# Mutations at the interface of a nanobody and a YbjN domain

The target is a YbjN domain-containing protein from Alphaproteobacteria.

Target sequence: MKHTKVENLDIPYNPLDVIEDIIISNGWEFERDKNKNLHVEVGGNWCEYQLSFGYNEANNIIYISCALDIRISQQKHKEVFSLLAKINEKLTLGHFEVWLEDGWPIYRCSIPFTPNLQLCKKQIERISALTLEECDKFYPAFQFLAWGDKDANESIRNLMLETKGEV

Starting nanobody, numbered sequentially along the chain: QVQLQESGGGLVQPGGSLRLSCAASGSDLKFDIAGWYRQVPGKERELVATISPGGKTEFADSARGRFTISRGNAKNTVYLQMNNLKPEDTAVYYCWSLSLGEEVESTWGQGTQVTVSS

The predicted pose of the binder on its target:
């Protein structure tokens, strides 16, 4: 049980600093907020998304979040819960949530990381792409739920959620 | 901890204008979804207007065409310009924000009274 002493710095690092360097190397636009979270603007099929990266140091967890720019009214709470259950069972990574007081759908993914290991650029890029893919895939489901009363000719809302035959 | 403080409410005659301000601390509103809700006593809060980080705005039908929402990033403030006010606009107006990052945080201000009376 012997390891050669490594002369790397023992300086704690915030993994968001590594993510920032990756973003810079790709020429993407970003900004930091007062709490050091990273905000990256990325074009999607439905809108310009803002991917937000946060870091919980106590648990060594990186958070990726994306709020959809769709508000769902409080009158649709039952429909929101049903939609979330159906969508989330289809996801392999992350989840959608809706804050009931304000009705905004948010995709959120938690990524544990091991201190002193370098983050892999390709993994961060892959997780970011998956986040955008899931947001693009399910954006219209939330959109139809939000506008169902106003667009009665779109009676396909039940079909948006992959109505399955029995398996 | 995000904190929001509204100002600019008051008494105004029908047809008048008011500008509400919402100053934030503990977050950068530039990166938040932010907005204004209002509440008449005995009723639920209702959306008035929102603004996304990208600048996309949304308005309740009752406000569309009369109200404008904007962001003053240098002052970390969100504004609601209310024109052509009607007695039906009388309510307590609340600033709201949704912050993302390490924690998702939905925050409400204390509210400011707007009264439109003839």
């Amino acid at each position: 049980m012997k390891h050669t002493k490594v002369e790397n710095l023992d300086i704690p690092y915030n993994p968001l600093d590594v993510i920032e360097d990756i973003i810079i190397s790709n020429g993407w636009e970003f900004e930091r907020d007062k709490n050091k979270n990273l905000h990256v603007e990325v074009g999607g099929n439905w809108c310009e998304y803002q991917l937000s990266f946060g870091y919980n140091e106590a648990n060594n967890i990186i958070y990726i979040s994306c709020a959809l720019d769709i508000r769902i009214s409080q009158q649709k709470h039952k429909e929101v819960f049903s939609l979330l259950a159906k969508i989330n069972e289809k996801l392999t990574l992350g989840h959608f949530e809706v804050w009931l007081e304000d009705g905004w759908p948010i995709y959120r993914c938690s990524i544990p990381f091991t201190p002193n290991l370098q983050l892999c650029k390709k993994q961060i890029e892959r997780i970011s792409a998956l986040t955008l893919e899931e947001c693009d895939k399910f954006y219209p489901a939330f959109q139809f739920l939000a506008w169902g009363d106003k667009d009665a000719n779109e009676s396909i809302r039940n079909l948006m959620l992959e109505t399955k035959g029995e398996v | 901890q995000v904190q929001l403080q509204e100002s600019g409410g008051g008494l105004v005659q029908p047809g008048g204008s008011l500008r509400l301000s919402c100053a934030a601390s503990g977050s950068d509103l530039k990166f938040d979804i932010a907005g204004w809700y209002r509440q008449v006593p005995g009723k639920e809060r209702e959306l008035v207007a929102t603004i996304s980080p990208g600048g996309k705005t949304e308005f309740a039908d009752s406000a569309r065409g009369r109200f404008t929402i904007s962001r003053g990033n240098a002052k970390n403030t969100v504004y609601l310009q209310m024109n052509n006010l009607k007695p039906e606009d009388t309510a307590v107006y609340y600033c709201w924000s949704l912050s993302l990052g390490e924690e998702v945080e939905s925050t409400w201000g204390q509210g400011t009274q707007v009264t439109v009376s003839s």

All structures and outcomes described here are computational predictions, not experimental measurements.

1. The first candidate changes Gly101 to Ser in the binder's CDR3 and is predicted to weaken binding. The glycine backbone hydrogen-bonds to target Arg108, whereas the serine variant cannot be placed reliably. The loop may need glycine's small size or flexibility. The starting design remains the running best.

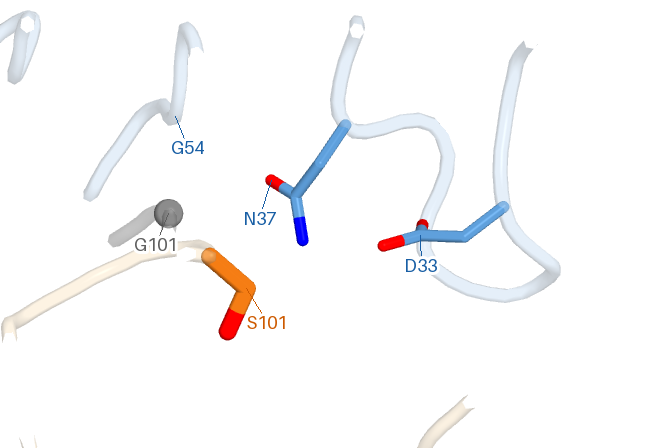
Gly101 to Ser near target Asp33, Asn37 and Gly54, with the old residue gray, the new one orange and the target's residues blue. Dashes in these pictures mark polar contacts in a single prediction; the description keeps to bonds found in a majority of the models.

2. Asp28 to Asn in CDR1, with Gly101 to Asp and Ser106 to Ala in CDR3, is strongly disfavored by the calculation. No dependable pose emerges. Asparagine cannot keep the salt bridge to target Lys34, nor alanine the side-chain hydrogen bond to target Asp102, and the glycine is again replaced. Any of these could contribute.

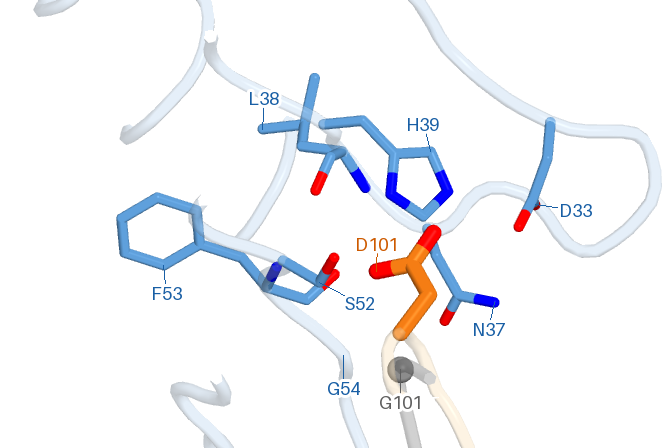
Gly101 to Asp, laid onto the earlier pose, near target Asp33, Asn37 and His39.

3. With Lys30 to Arg and Ile33 to Gly in CDR1 and Val104 to Ile in CDR3, the modelled interaction gets much weaker. The original residues meet target Glu31, Trp104 and the Trp99/Arg108 pair, respectively, while the variant's placement is uncertain. Removing the hydrophobic side chain beside target Trp104 is one plausible cause.

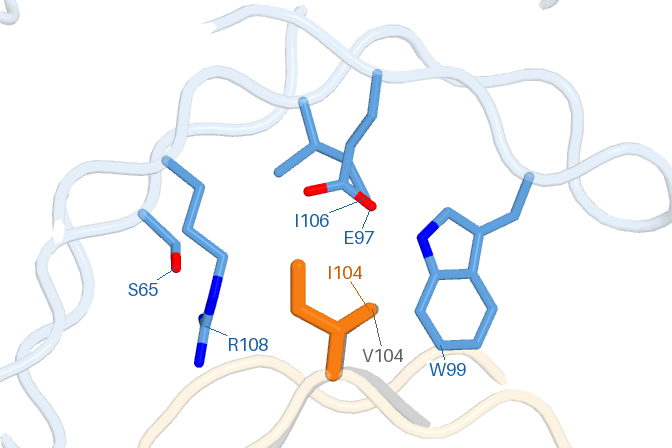
Val104 to Ile beside target Trp99, Ile106 and Arg108.

4. Pairing Glu103 to Tyr with Val104 to Ile in CDR3 is predicted to strengthen binding. Isoleucine keeps valine's contact with target Arg108 and exchanges target Trp99 for Ile106; binder Ser106 also leaves Trp99. Tyrosine only grazes target Asn56 and Arg108, much as glutamate grazed Arg108. Neither mutation can be credited alone, and both enter the running best.

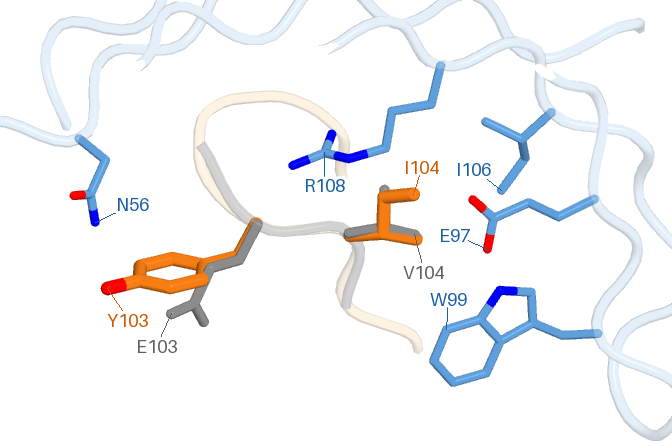
Val104 to Ile and Glu103 to Tyr with target Asn56, Trp99, Ile106 and Arg108.

5. Tyr103 to His is disfavored by the calculation. Histidine makes no persistent contact, and binder Asp28 loses target Asp33 while binder Gly101 loses its bond to target Arg108. Since tyrosine itself hardly reaches the target, it may act by supporting the loop's shape. It is retained.

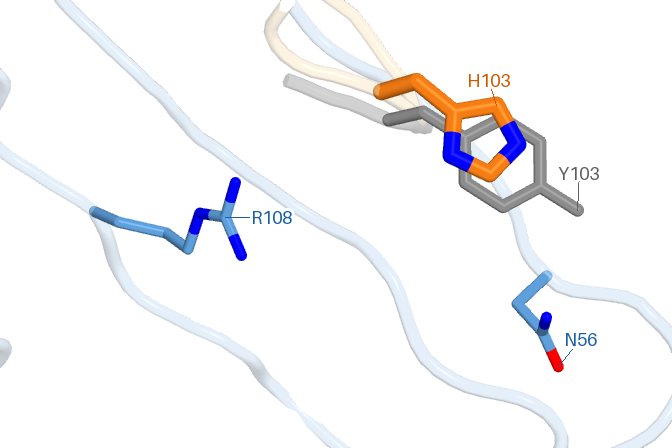
Tyr103 to His near target Asn56 and Arg108.

6. Changing Trp96 to His at the base of CDR3 makes the modelled interaction much stronger. Tryptophan rested against target Asp102 and Trp104; histidine hydrogen-bonds to Asp102. Binder Ile33 gains contact with target Asp102 and Ile106, and framework Tyr37 with target Glu101, although binder Asp28, Phe31 and Leu47 give up contacts. A smaller, polar ring probably lets this acidic loop settle closer. His96 joins the running best.

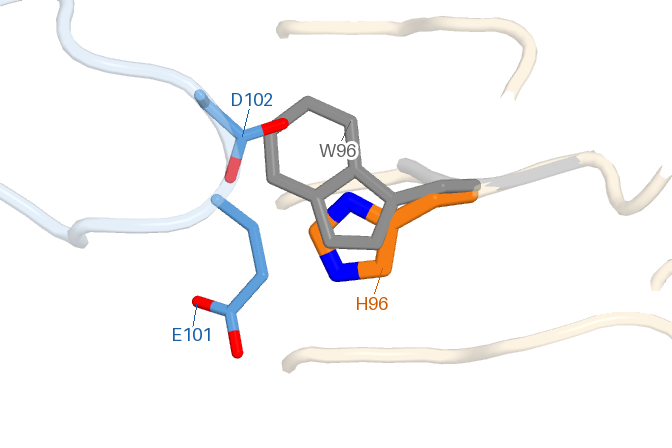
Trp96 to His beside target Glu101 and Asp102, with the old binder laid onto the new pose.

7. Ile51 to Leu and Pro53 to Val in CDR2, with Tyr103 to Ser, are predicted to weaken binding greatly. Proline had lain against target Gln50 and Ala67, while the other two residues were marginal contacts. The candidate has no reliable pose, so a loss of proline's rigidity or tyrosine's support remains conjecture.

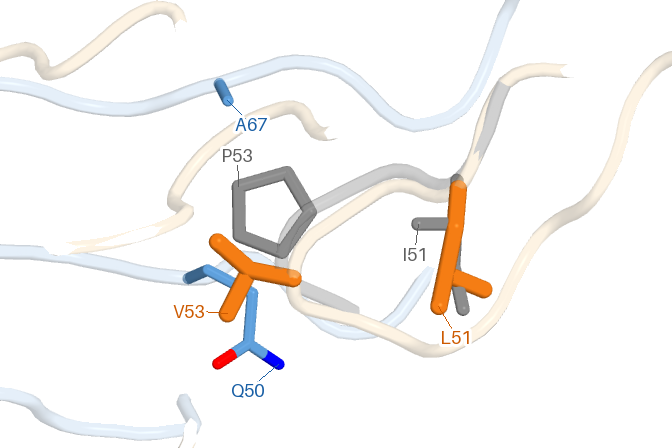
Pro53 to Val and Ile51 to Leu, laid onto the earlier pose, near target Gln50 and Ala67.

8. Asp28 to Leu, with Leu100 to Met and Glu102 to Val in CDR3, is heavily disfavored by the calculation. Leu28 reaches target Glu31, methionine adds target Ser52, Ser65 and Ala67, and valine adds target Gly54 and Tyr55. However, glutamate's hydrogen bond to target Asn56 disappears, as does the packing gained with His96. New hydrophobic contacts may come at the expense of fit elsewhere.

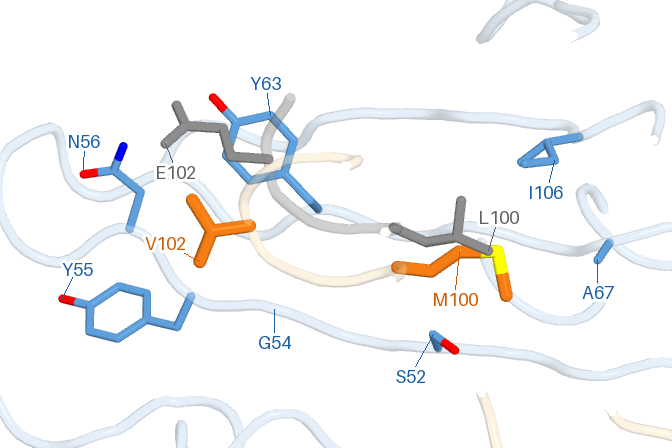
Glu102 to Val and Leu100 to Met among target Ser52, Asn56, Tyr63 and Ile106.

9. Combining Lys30 to Arg with His96 to Trp leaves the modelled interaction far weaker. Arginine preserves the salt bridge to target Glu31, but tryptophan touches target Asp102 without histidine's hydrogen bond, and binder Ile33 and Tyr37 lose their added packing. This mirrors candidate 6, suggesting that the reversion is the main cause.

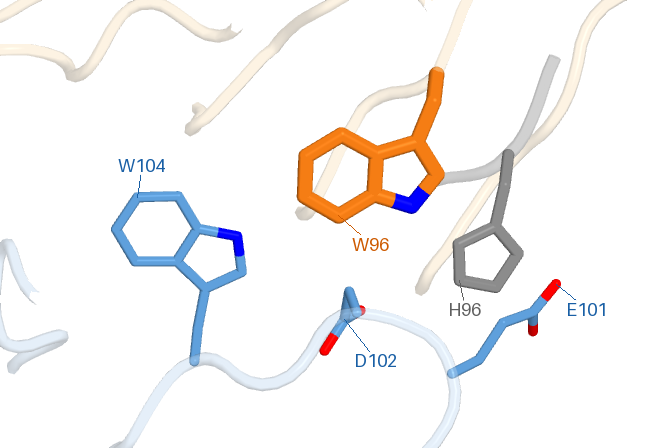
His96 to Trp beside target Glu101, Asp102 and Trp104.

10. Ser52 to Gly in CDR2, with Glu102 to Phe and Ile104 to Thr, is favored by the calculation. Phenylalanine gives up the hydrogen bond to target Asn56 but lies against Asn56, Ile61 and Tyr63, a patch suited to an aromatic ring. Threonine hydrogen-bonds to target Arg108, as the binder's Gly101 backbone does once more. Gly52 forfeits a bond to target Asp69, yet may make room for binder Pro53, which now reaches target Asp69 and Trp104. All three mutations pass into the running best, their separate contributions unresolved.

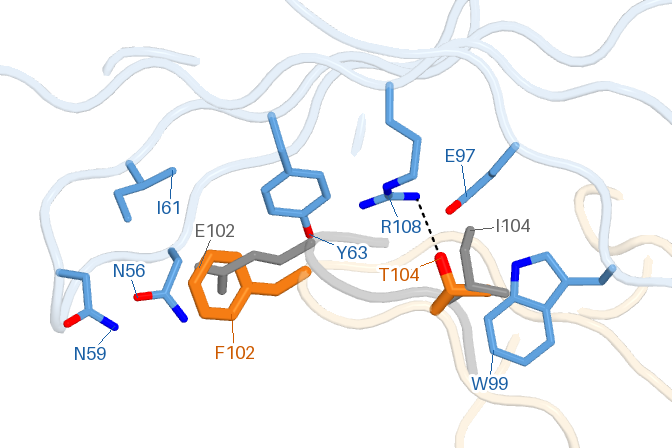
Glu102 to Phe and Ile104 to Thr with target Asn56, Ile61, Tyr63, Trp99 and Arg108.

11. Ile33 to Leu together with Gly101 to Glu is predicted to weaken binding sharply. Isoleucine had fitted against target Asp102 and Trp104, and glycine had bonded to target Arg108; the new contacts cannot be assigned with confidence. The result fits a preference for glycine, though leucine's different branching may also matter.

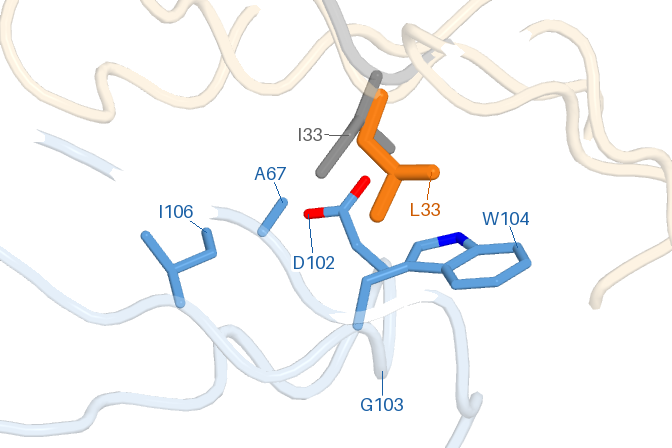
Ile33 to Leu, laid onto the earlier pose, near target Asp102, Trp104 and Ile106.

12. With Leu98 to Asn, Gly101 to Ser and Phe102 to Tyr, all in CDR3, the modelled interaction gets weaker. The new residues hydrogen-bond to target Asp102, His39 and Asn37, respectively. Meanwhile the ring leaves target Asn56, Ile61 and Tyr63, binder Thr104 loses its bond to target Arg108, and binder Pro53 parts from target Asp69. The added polar contacts apparently fail to compensate.

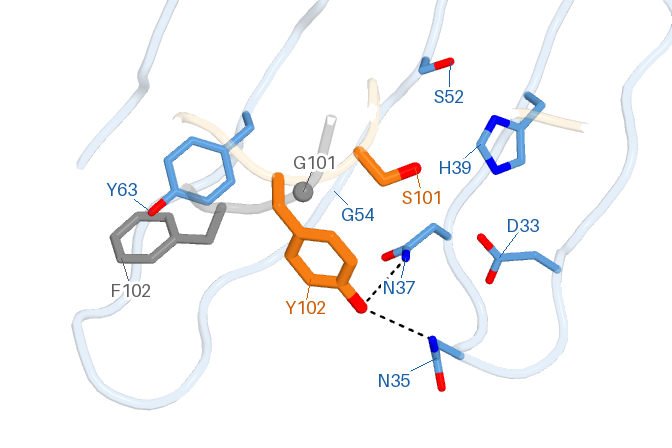
Phe102 to Tyr and Gly101 to Ser near target Asn37, His39 and Tyr63.

13. The candidate carrying Asp28 to His and Pro53 to Ser is strongly disfavored by the calculation. Aspartate had touched target Asp33, and proline had nestled against target Ala67, Asp69 and Trp104. Flexible, polar serine may fill that site poorly, but there is no trustworthy pose, and the histidine could also be responsible.

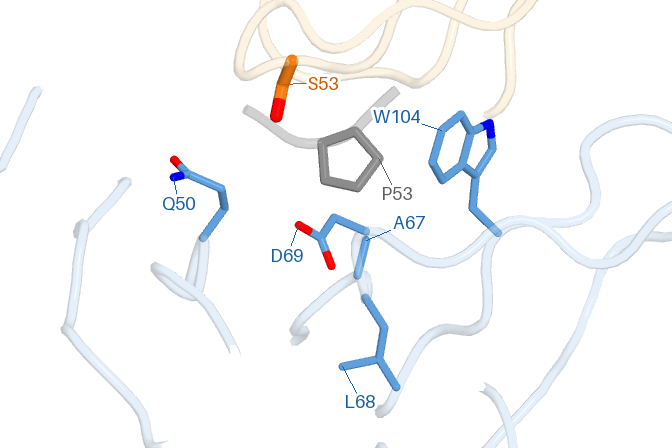
Pro53 to Ser, laid onto the earlier pose, beside target Ala67, Asp69 and Trp104.

14. After Asp28 to Arg, Gly52 to Ser and Phe102 to Ile, predicted binding is much weaker. These mutations reverse the charge beside target Asp33, restore a side chain near target Trp104 and remove the ring against target Ile61 and Tyr63. The complex is too uncertain to show which matters most.

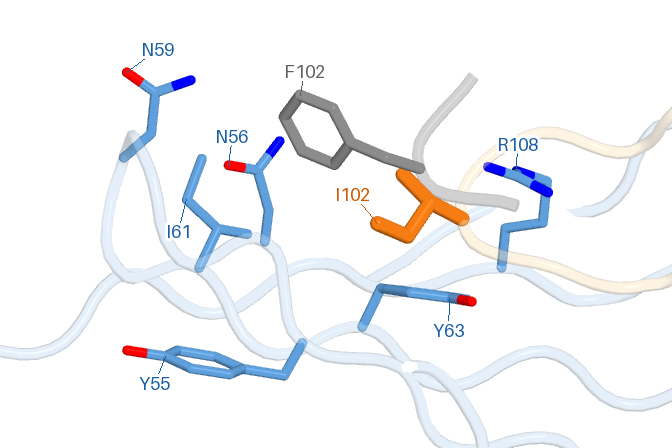
Phe102 to Ile near target Asn56, Ile61 and Tyr63.

15. Asp28 to Tyr with Phe102 to Tyr is predicted to weaken binding. Tyr28 keeps the contact with target Asp33, although binder Phe31 loses it. Tyr102 lies against target Tyr55 and Asn56, leaving Ile61 and Tyr63 as in candidate 12. The added hydroxyl may suit that patch poorly, though neither candidate tests it alone.

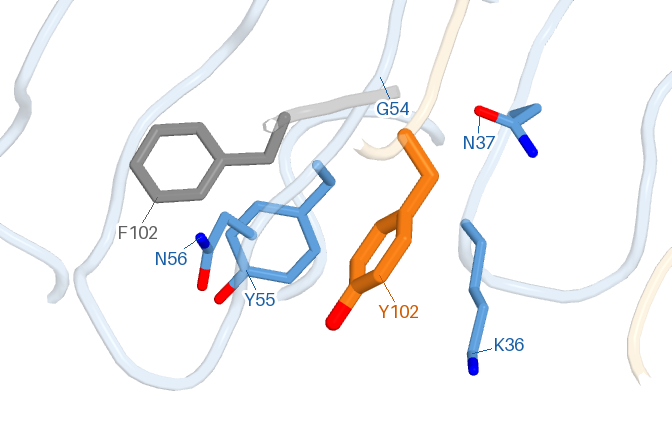
Phe102 to Tyr near target Asn37, Tyr55 and Asn56, with the old binder laid onto the new pose.

16. The single mutation Leu98 to Gln makes the modelled interaction much weaker. Leucine spans target Trp99 and Asp102, whereas glutamine keeps only Trp99. Binder Tyr37 gains a hydrogen bond to target Asp102, but binder Pro53 loses target Asp69. This site appears to prefer a nonpolar side chain, and Leu98 stays.

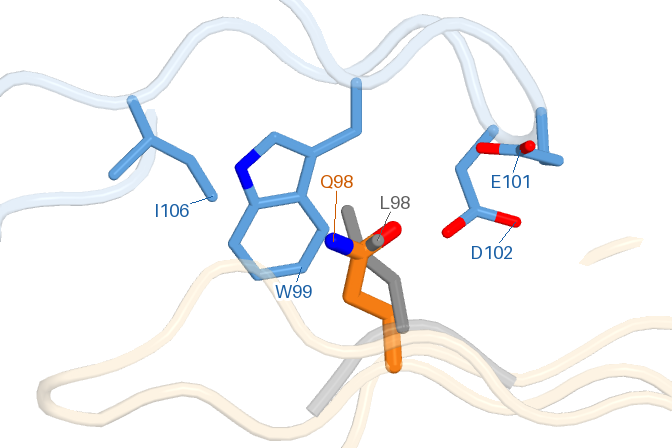
Leu98 to Gln among target Trp99, Glu101, Asp102 and Ile106.

The best design overall is candidate 10, which is predicted to bind far more strongly than the starting nanobody. Relative to that start, it carries Ser52 to Gly, Trp96 to His, Glu102 to Phe, Glu103 to Tyr and Val104 to Thr.

Final sequence: QVQLQESGGGLVQPGGSLRLSCAASGSDLKFDIAGWYRQVPGKERELVATIGPGGKTEFADSARGRFTISRGNAKNTVYLQMNNLKPEDTAVYYCHSLSLGFYTESTWGQGTQVTVSS

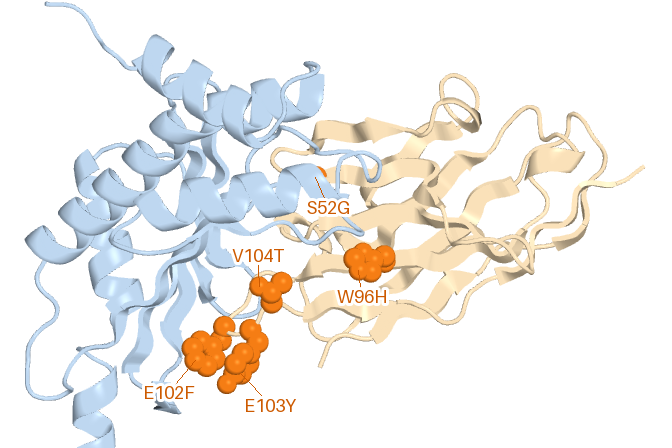
The final complex, with the target pale blue, the binder pale orange and side chains that differ from the start as orange spheres.

The predictions favor a binder that fits closely around the target's Trp99, Glu101, Asp102 and Trp104. The clearest evidence supports a compact hydrogen-bonding histidine at binder position 96 and a nonpolar leucine at 98, with tyrosine preferred over histidine at the peripheral position 103. Binder Ile33, Thr50 and Pro53 surround target Trp104, and framework Tyr37 and Trp108 meet target Glu101. In CDR1, Lys30 supplies a positive charge for target Glu31, and Phe31 a ring against target His39.

On the evidence of combined mutations, the predictions also favor Gly52 in the binder, a nonpolar aromatic ring at 102 against target Ile61 and Tyr63, and a small hydroxyl-bearing residue at 104 beside target Arg108. They argue against a side chain at binder position 101, tryptophan at 96 and an amide at 98. Replacements of binder Asp28, Ile33 or Pro53 are consistently disfavored, though always alongside other mutations. Extra contacts bring no predicted benefit in the candidates where they displace the packing at the target's acidic loop or its Ile61/Tyr63 patch.